User: A helical tyrosine on my target, a DUF5659 domain-containing protein from an Elusimicrobiota bacterium, sits where a nanobody's binding loops meet. How do the chains fit together?

Target: MGSGFFLVRMRMKEINGSTAVTYSTRDYWLAGALLAAGHKLLRLDWQSGRAFFVFNDLEKCEQAAGAYWAGTLKVSAKVFTDALRTLKDRLYGNGYDKSRP

Starting nanobody: QVQLVESGGGLVQAGGSLRLSCAASGSILSAGGMGWYRQAPGKQREVVATSDSSGITNYADSVKGRFTISRDNDKNTVDLQMNNLKPEDTADYYCRAIYAADGSFYTSYWGQGTQVTVSS

This is the structural model for those sequences.
């Protein structure tokens, strides 16, 4: 499993001179669940008008997403609804969108 | 398909008022969020005011107290009442709808714009 495999994964993306791998999803409900589970939302990207929710830590987000789809991810109901509101605020508060008509 | 048509732009003296209107057409009334954006010559497009599907509004600091966004879900329209206009409000104004037909995959739709010119 060694460093060779780890190096290939770490070459996917760089941020501020360090290697980072992000998780991206278009799914608003999944993004809300990830945020409620404590994963860090880094930004929203808009591509051709379509919103993408970008989180840090690809592997942890993939594990949580798998649990979400399997119906086994557990989060506080209040934290989840707060997370959904936060995502709505981010969706509507973005004043710059490079995917123009 | 969602189509957005803006109206109400024009030329006005500083201190005056204008009311912009945006009518959404097509088969979908639940747009998720609607708002007004503007782009002045040589500048990036910026948010002016937004109204989400729950009726919560947000305003750019530069327009608070002067502009009021209102939404009529029955008519599927969003209006922007602009009072005490200043020359720096001169811009093309765009209506935007942020919408997910399936409730999950949000997409942004833009109108063609209406020009507001505020003379000093």
């Amino acid at each position: 499993m060694g460093s060779g495999f780890f190096l290939v994964r770490m070459r996917m993306k760089e941020i501020n001179g360090s290697t980072a791998v992000t998780y991206s999803t278009r799914d608003y409900w999944l993004a809300g669940a990830l945020l409620a589970a404590g994963h860090k939302l880094l930004r929203l990207d808009w591509q051709s008008g379509r919103a993408f929710f970008v989180f840090n830590d690809l592997e942890k987000c993939e594990q949580a997403a798998g649990a979400y789809w399997a119906g086994t991810l557990k989060v506080s109901a209040k934290v989840f609804t707060d997370a959904l509101r936060t995502l709505k605020d981010r969706l509507y508060g973005n004043g710059y969108d490079k995917s123009r008509p | 398909q969602v189509q957005l048509v803006e109206s109400g732009g024009g030329l006005v003296q500083a201190g005056g008022s204008l009311r912009l209107s945006c009518a959404a057409s097509g088969s979908i009334l639940s747009a998720g969020g609607m708002g007004w954006y503007r782009q002045a010559p040589g500048k990036q497009r910026e948010v002016v005011a937004t109204s989400d599907s729950s009726g919560i509004t947000n305003y750019a600091d530069s327009v608070k107290g002067r502009f009021t966004i209102s939404r009529d879900n029955d008519k599927n329209t969003v209006d922007l009442q602009m009072n005490n206009l200043k020359p720096e409000d001169t811009a093309d104004y765009y209506c935007r709808a942020i919408y997910a037909a399936d409730g999950s995959f949000y997409t942004s739709y833009w109108g063609q714009g209406t020009q507001v010119t505020v003379s000093s």

Advisor: Every structure and binding outcome here is a computer prediction, not a measurement. Numbering is sequential along each chain, without an antibody scheme.

That tyrosine is target Tyr92. It hydrogen-bonds to the backbone of binder Gly32 and Gly33 in CDR1, and touches Asp52 in CDR2 and Ile98 in CDR3. Further along CDR3, Ser104, Tyr106 and Ser108 pair backbones with target Tyr28, Ala51 and Gly49. Each variant is compared with the parent, the best design so far.

User: What do the binder swaps p.Arg96Ser and p.Ile98Val do together?

Advisor: This variant is predicted to bind far worse. In the parent's CDR3, Arg96 grazes target Trp46 and Leu91, while Ile98 rests against target Tyr92. With both shortened, no reliable complex emerges, and neither swap can be blamed alone.

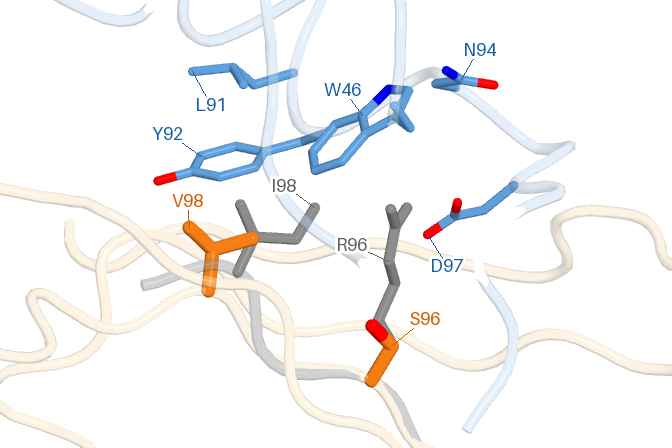
The swaps p.Arg96Ser and p.Ile98Val are overlaid on the parent's pose, old side chains gray and new orange, with target Trp46, Leu91 and Tyr92 in blue. Only one of the repeated predictions is pictured each time, with dashes for its possible hydrogen bonds; a bond that most other predictions lack is treated as absent in the text.

User: And p.Arg96Ser with p.Ile98Thr?

Advisor: It also underperforms severely in silico, with no dependable placement. Threonine is a polar counterpart of valine, and neither works alongside Ser96, so the shared loss of arginine may contribute.

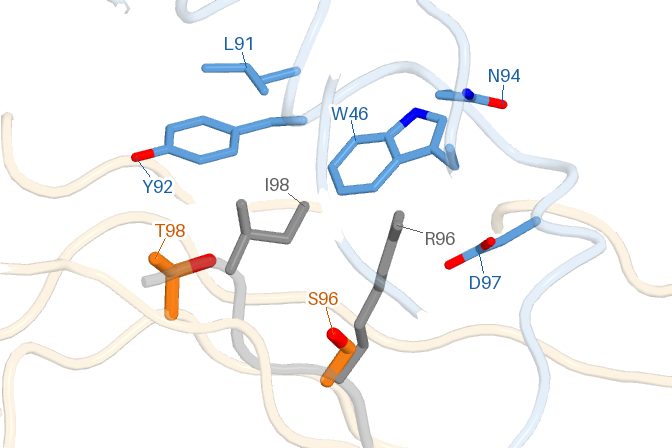
Here p.Arg96Ser and p.Ile98Thr are overlaid on the parent's pose near target Trp46, Leu91 and Tyr92.

User: What about p.Tyr106Phe?

Advisor: The swap is predicted to be tolerated, without displacing the parent. Phenylalanine keeps the backbone bonds to target Arg26 and Ala51 and still lies against Tyr28 and Leu91. The pose shifts, losing contact with target Lys88 and binder Gly33's bond to target Tyr92, yet the hydroxyl appears dispensable.

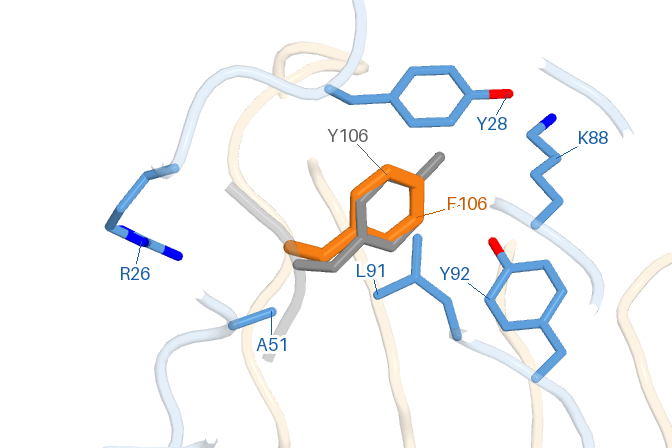
The swap p.Tyr106Phe is shown among target Tyr28, Lys88 and Leu91.

User: How does p.Tyr106Glu fare?

Advisor: It is predicted to be very damaging. The ring that met target Tyr28, Lys88 and Leu91 is gone, and the binder cannot be placed reliably. A carboxylate probably suits this largely hydrophobic patch poorly.

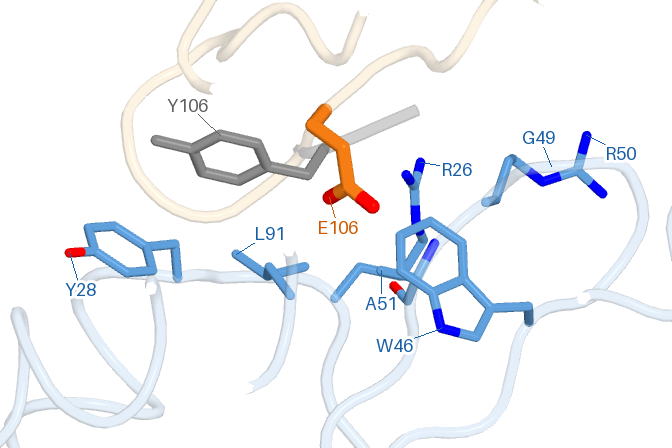
Overlaid on the parent's pose, p.Tyr106Glu appears with target Tyr28, Trp46 and Leu91.

User: What happens with p.Gly103Glu?

Advisor: Predicted binding is about the same, so the parent stays. This CDR3 position bonds to target Trp29 through its backbone, which glutamate can do too.

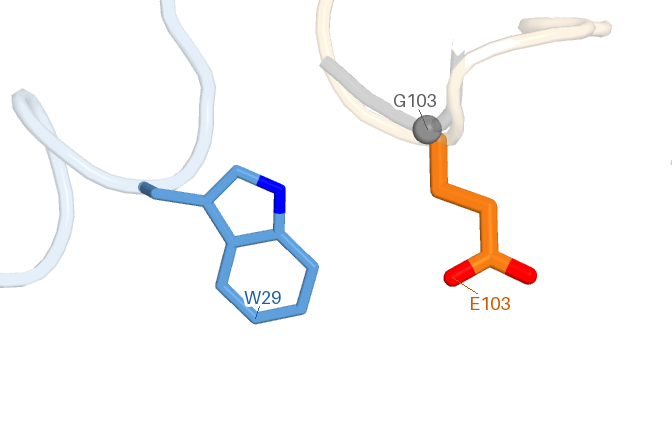
The swap p.Gly103Glu is drawn beside target Trp29.

User: And p.Ser108Gln?

Advisor: This variant is predicted to bind better and becomes the parent. Glutamine keeps serine's contact with target Trp46 and backbone bond to Gly49, and now also nestles against Gly49. Its longer reach plausibly outweighs the loss of binder Gly33's bond to target Tyr92.

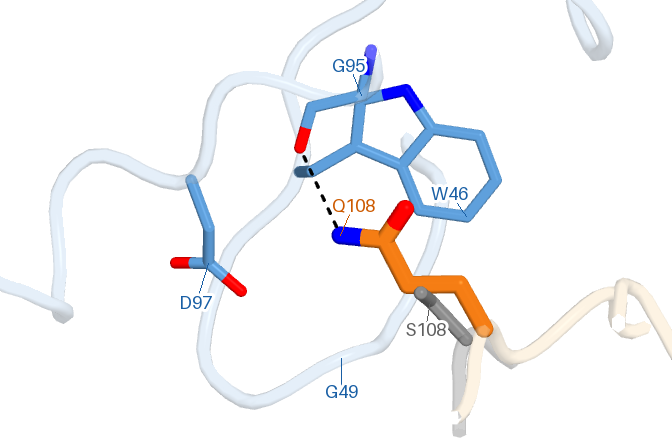
Target Trp46, Gly49 and Gly95 are shown around p.Ser108Gln.

User: What about p.Ser104Thr with p.Tyr106Ser?

Advisor: The pair underperforms heavily in silico. Both positions paired backbones with the target in the parent, but now no trustworthy pose forms. Losing the ring at 106 is a likely cause, though this variant does not separate the swaps.

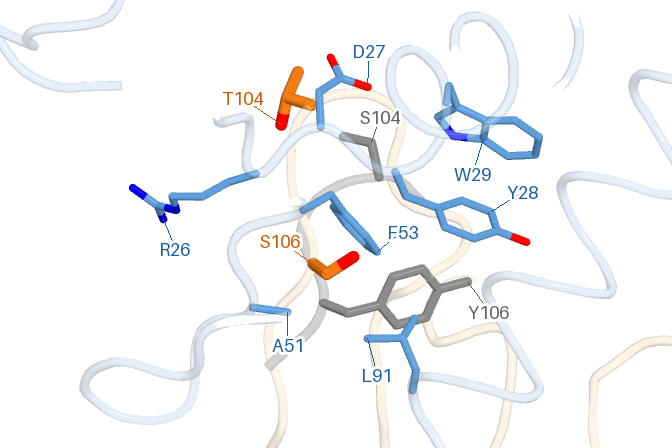
The swaps p.Ser104Thr and p.Tyr106Ser appear with target Tyr28, Trp29 and Leu91.

User: What does p.Tyr106Met do?

Advisor: It is predicted to bind far worse. Methionine still touches target Tyr28 and Leu91 and pairs with Ala51, but loses the Arg26 bond and Lys88 contact. Since phenylalanine is tolerated, the site seems to need a flat aromatic ring as well as hydrophobicity.

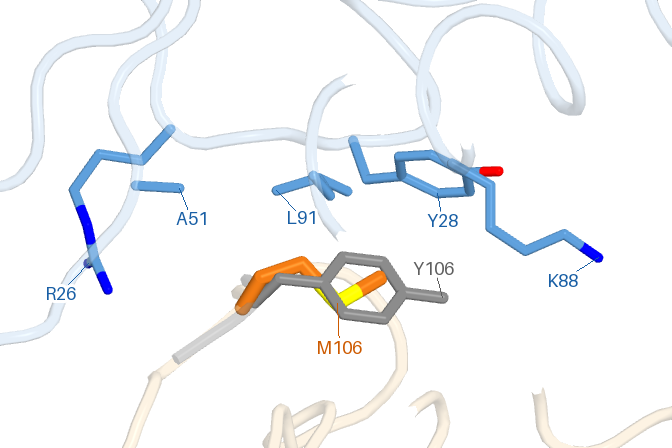
The swap p.Tyr106Met is shown with target Arg26, Tyr28 and Leu91.

User: And p.Gly103Ala?

Advisor: Alanine is predicted to be tolerated but is not carried forward. As with glutamate, the backbone bond to target Trp29 persists, suggesting that the side chain matters little.

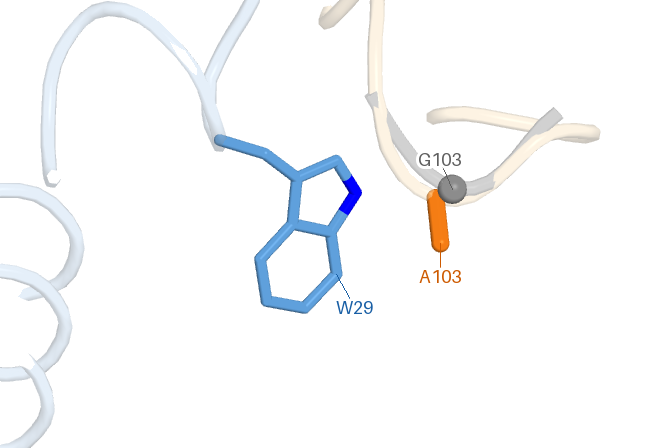
Target Trp29 is drawn next to p.Gly103Ala.

User: How about p.Asp52Leu with p.Ile98Leu?

Advisor: The variant performs about equally in silico, and the parent stays. Both leucines keep contact with target Tyr92, and binder Leu98 also reaches target Trp46 and Leu91. Binder Gly33 regains its bond too, so added contacts need not improve a prediction.

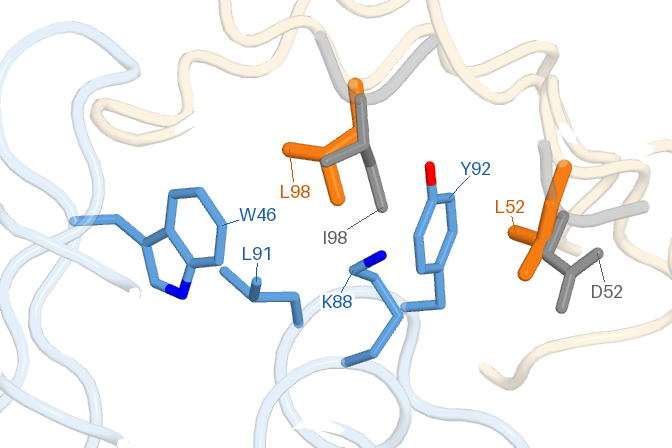
The swaps p.Asp52Leu and p.Ile98Leu appear with target Trp46, Leu91 and Tyr92.

User: What about p.Gly33Val with p.Arg96Glu?

Advisor: Together they are predicted to be severely damaging. In this parent, Gly33 only brushes target Tyr92, while Arg96 hydrogen-bonds to target Leu91's backbone. The variant has no credible pose. Glutamate cannot donate that bond, although crowding by valine could also contribute.

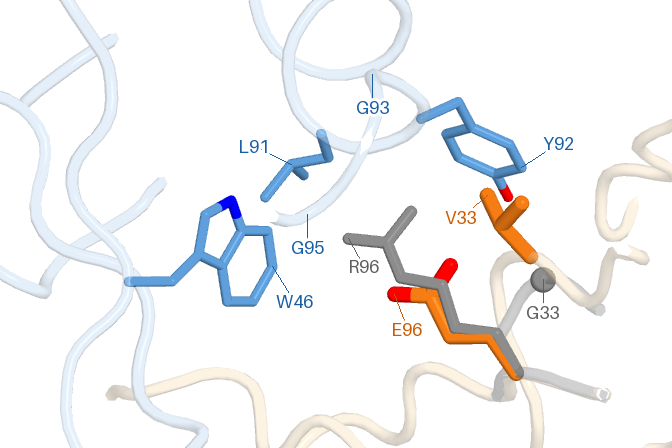
Here p.Gly33Val and p.Arg96Glu are overlaid on the parent's pose near target Leu91 and Tyr92.

User: And p.Phe105Lys?

Advisor: It is predicted to bind much worse. The parent's CDR3 phenylalanine lies across target Arg26 and Asp27, whereas lysine leaves the placement uncertain. It removes a flat surface and may be repelled by that arginine.

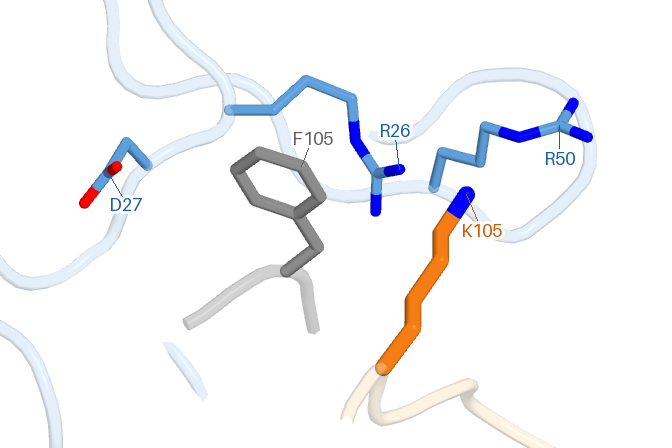
Overlaid on the parent's pose, p.Phe105Lys appears with target Arg26, Asp27 and Arg50.

User: How does p.Asp52Arg fare?

Advisor: It outperforms the parent in silico and replaces it. Arginine keeps the contact with target Tyr92 and adds a salt bridge to Asp89, which neither aspartate nor leucine can form and which probably explains the gain. Elsewhere, binder Ser104 gains a hydrogen bond to target Trp29, while binder Tyr106 loses touch with target Lys88.

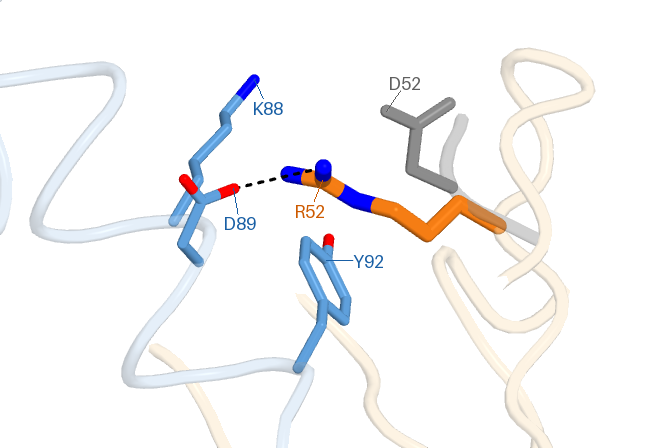
The swap p.Asp52Arg is shown with target Lys88, Asp89 and Tyr92.

User: What happens with p.Gly33Phe and p.Phe105Asp?

Advisor: This variant is predicted to bind worse. Binder Phe33 now leans on target Tyr92, and binder Asp105 forms a salt bridge with target Arg26 but loses the Asp27 contact. Either swap could be responsible.

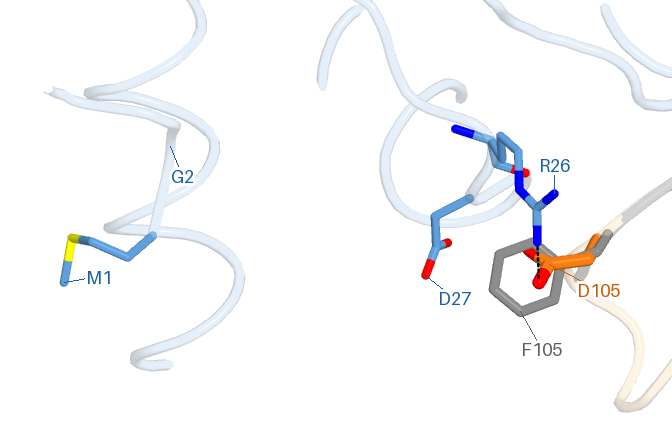
The p.Phe105Asp swap of this pair appears beside target Arg26 and Asp27.

User: And p.Phe105Asp alone?

Advisor: It too underperforms in silico, so this swap suffices for a setback. The salt bridge forms again, while contact with target Asp27 and binder Ser104's bond to target Trp29 again disappear. With both lysine and aspartate disfavored, the ring's broad surface seems worth more than either charge.

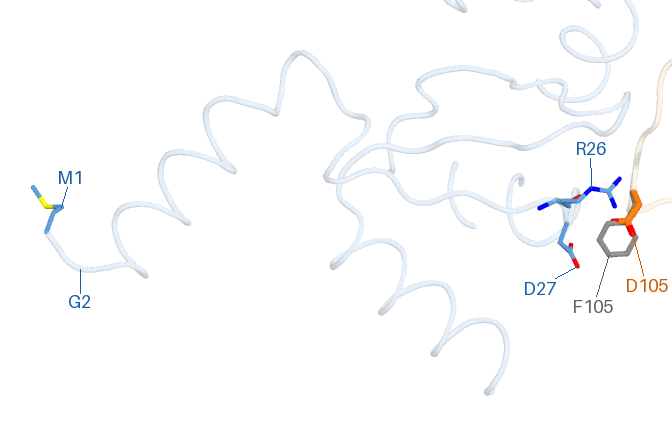
Target Arg26 and Asp27 are drawn with p.Phe105Asp.

User: What about p.Ile98Arg?

Advisor: It is predicted to be highly damaging. Isoleucine sat against target Tyr92, and arginine yields no reliable complex. A long, charged side chain probably fits poorly near target Trp46 and Leu91.

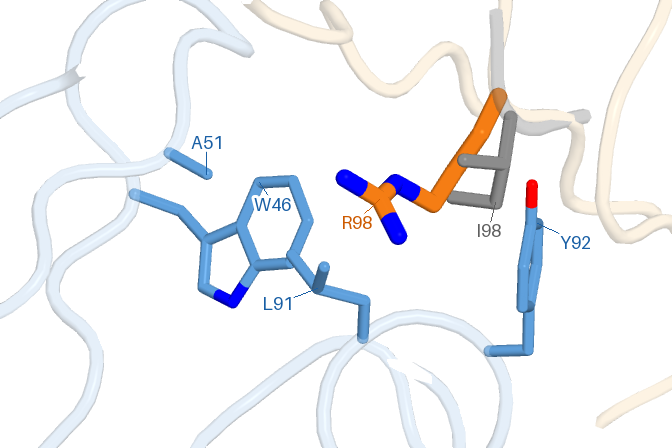
Here p.Ile98Arg is overlaid on the parent's pose among target Trp46, Leu91 and Tyr92.

User: What does p.Arg96Met do?

Advisor: The variant is predicted to bind worse. In this parent, Arg96 bonds to the backbones of target Leu91 and Tyr92 and touches Gly95. Methionine holds no lasting contact and the pose moves, suggesting that arginine's hydrogen-bond donors help anchor the binder.

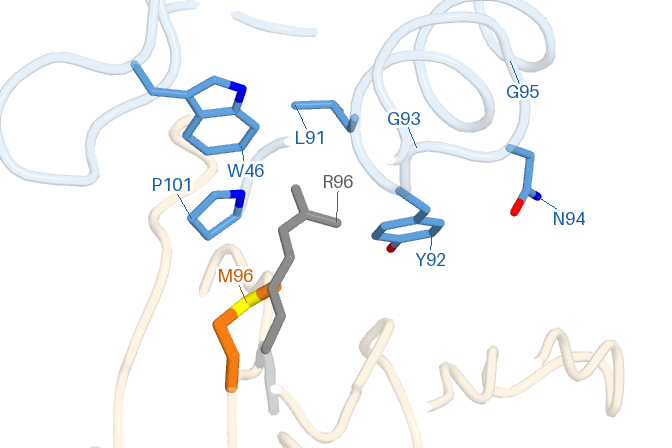
The swap p.Arg96Met is shown with target Leu91, Tyr92 and Gly95.

User: And p.Gly32Glu with p.Ser104Thr?

Advisor: The pair is predicted to be advantageous and is carried forward. Where glycine only skimmed target Tyr92, Glu32 hydrogen-bonds to it and forms a salt bridge with target Lys88. Binder Thr104 keeps serine's bonds and adds packing against target Asp27 and Trp29, plausibly through its methyl group. Neither swap can take sole credit, but threonine now looks an unlikely culprit in its earlier pairing with p.Tyr106Ser.

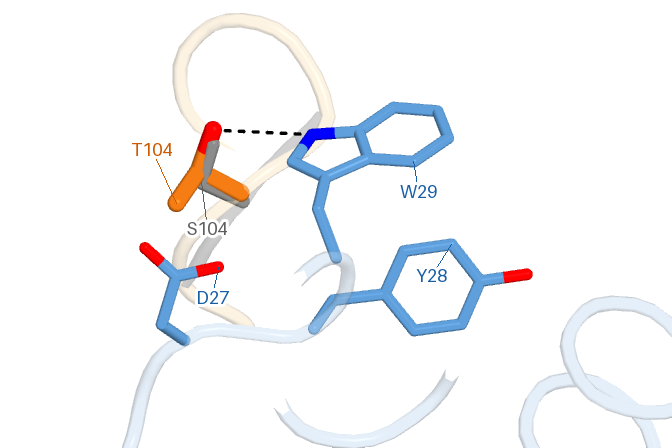
The p.Ser104Thr swap of this pair appears with target Asp27, Tyr28 and Trp29.

User: How about p.Ile98Leu alone?

Advisor: It is predicted to be tolerated, leaving the parent in place. Leucine again adds target Trp46 and Leu91 to the Tyr92 contact; the contacts do not explain why no gain follows.

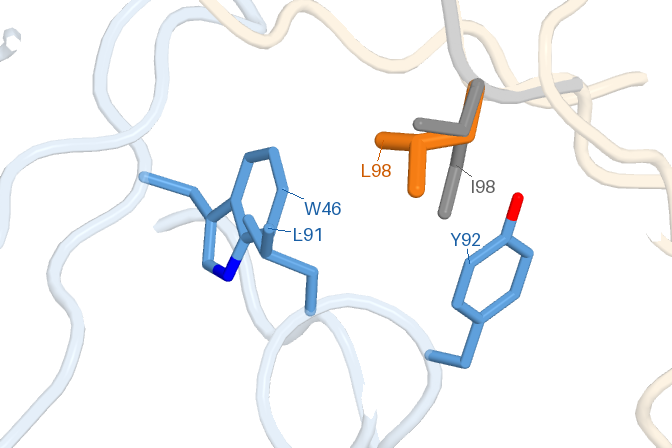
Target Trp46, Leu91 and Tyr92 are shown around p.Ile98Leu.

User: Which design is best overall?

Advisor: The one carrying p.Gly32Glu, p.Asp52Arg, p.Ser104Thr and p.Ser108Gln. It is predicted to bind far better than the start, with a confidently modelled interface.

Its sequence: QVQLVESGGGLVQAGGSLRLSCAASGSILSAEGMGWYRQAPGKQREVVATSRSSGITNYADSVKGRFTISRDNDKNTVDLQMNNLKPEDTADYYCRAIYAADGTFYTQYWGQGTQVTVSS

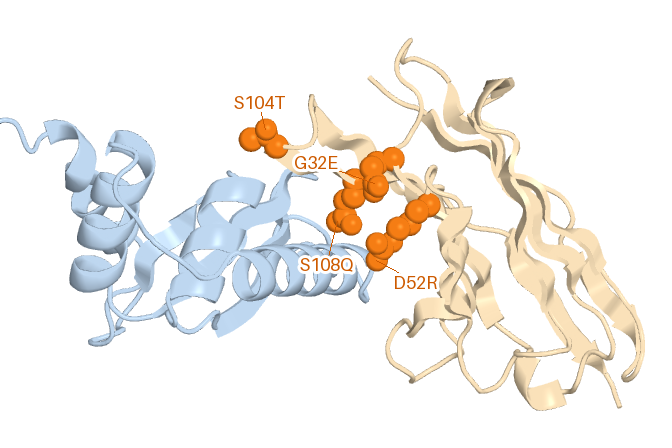
The whole complex shows the target in pale blue and the binder in pale orange, with side chains changed from the start as orange spheres.

User: So what does this target want from a binder?

Advisor: The predictions favor a CDR3 that pairs backbones with the target and presents aromatic rings: Phe105 over target Arg26 and Asp27, and tyrosine or phenylalanine at 106 against target Tyr28 and Leu91. They also favor binder Arg96 for bonding to the target's backbone, isoleucine or leucine at 98 beside target Tyr92, and glutamine at 108. The target's helical Asp89 and Lys88 suit opposite charges, binder Arg52 and Glu32, the latter supported only together with Thr104. Binder position 103 is permissive. The swaps to avoid are those that put charge at 98, 105 or 106, remove the ring at 106, or replace Arg96.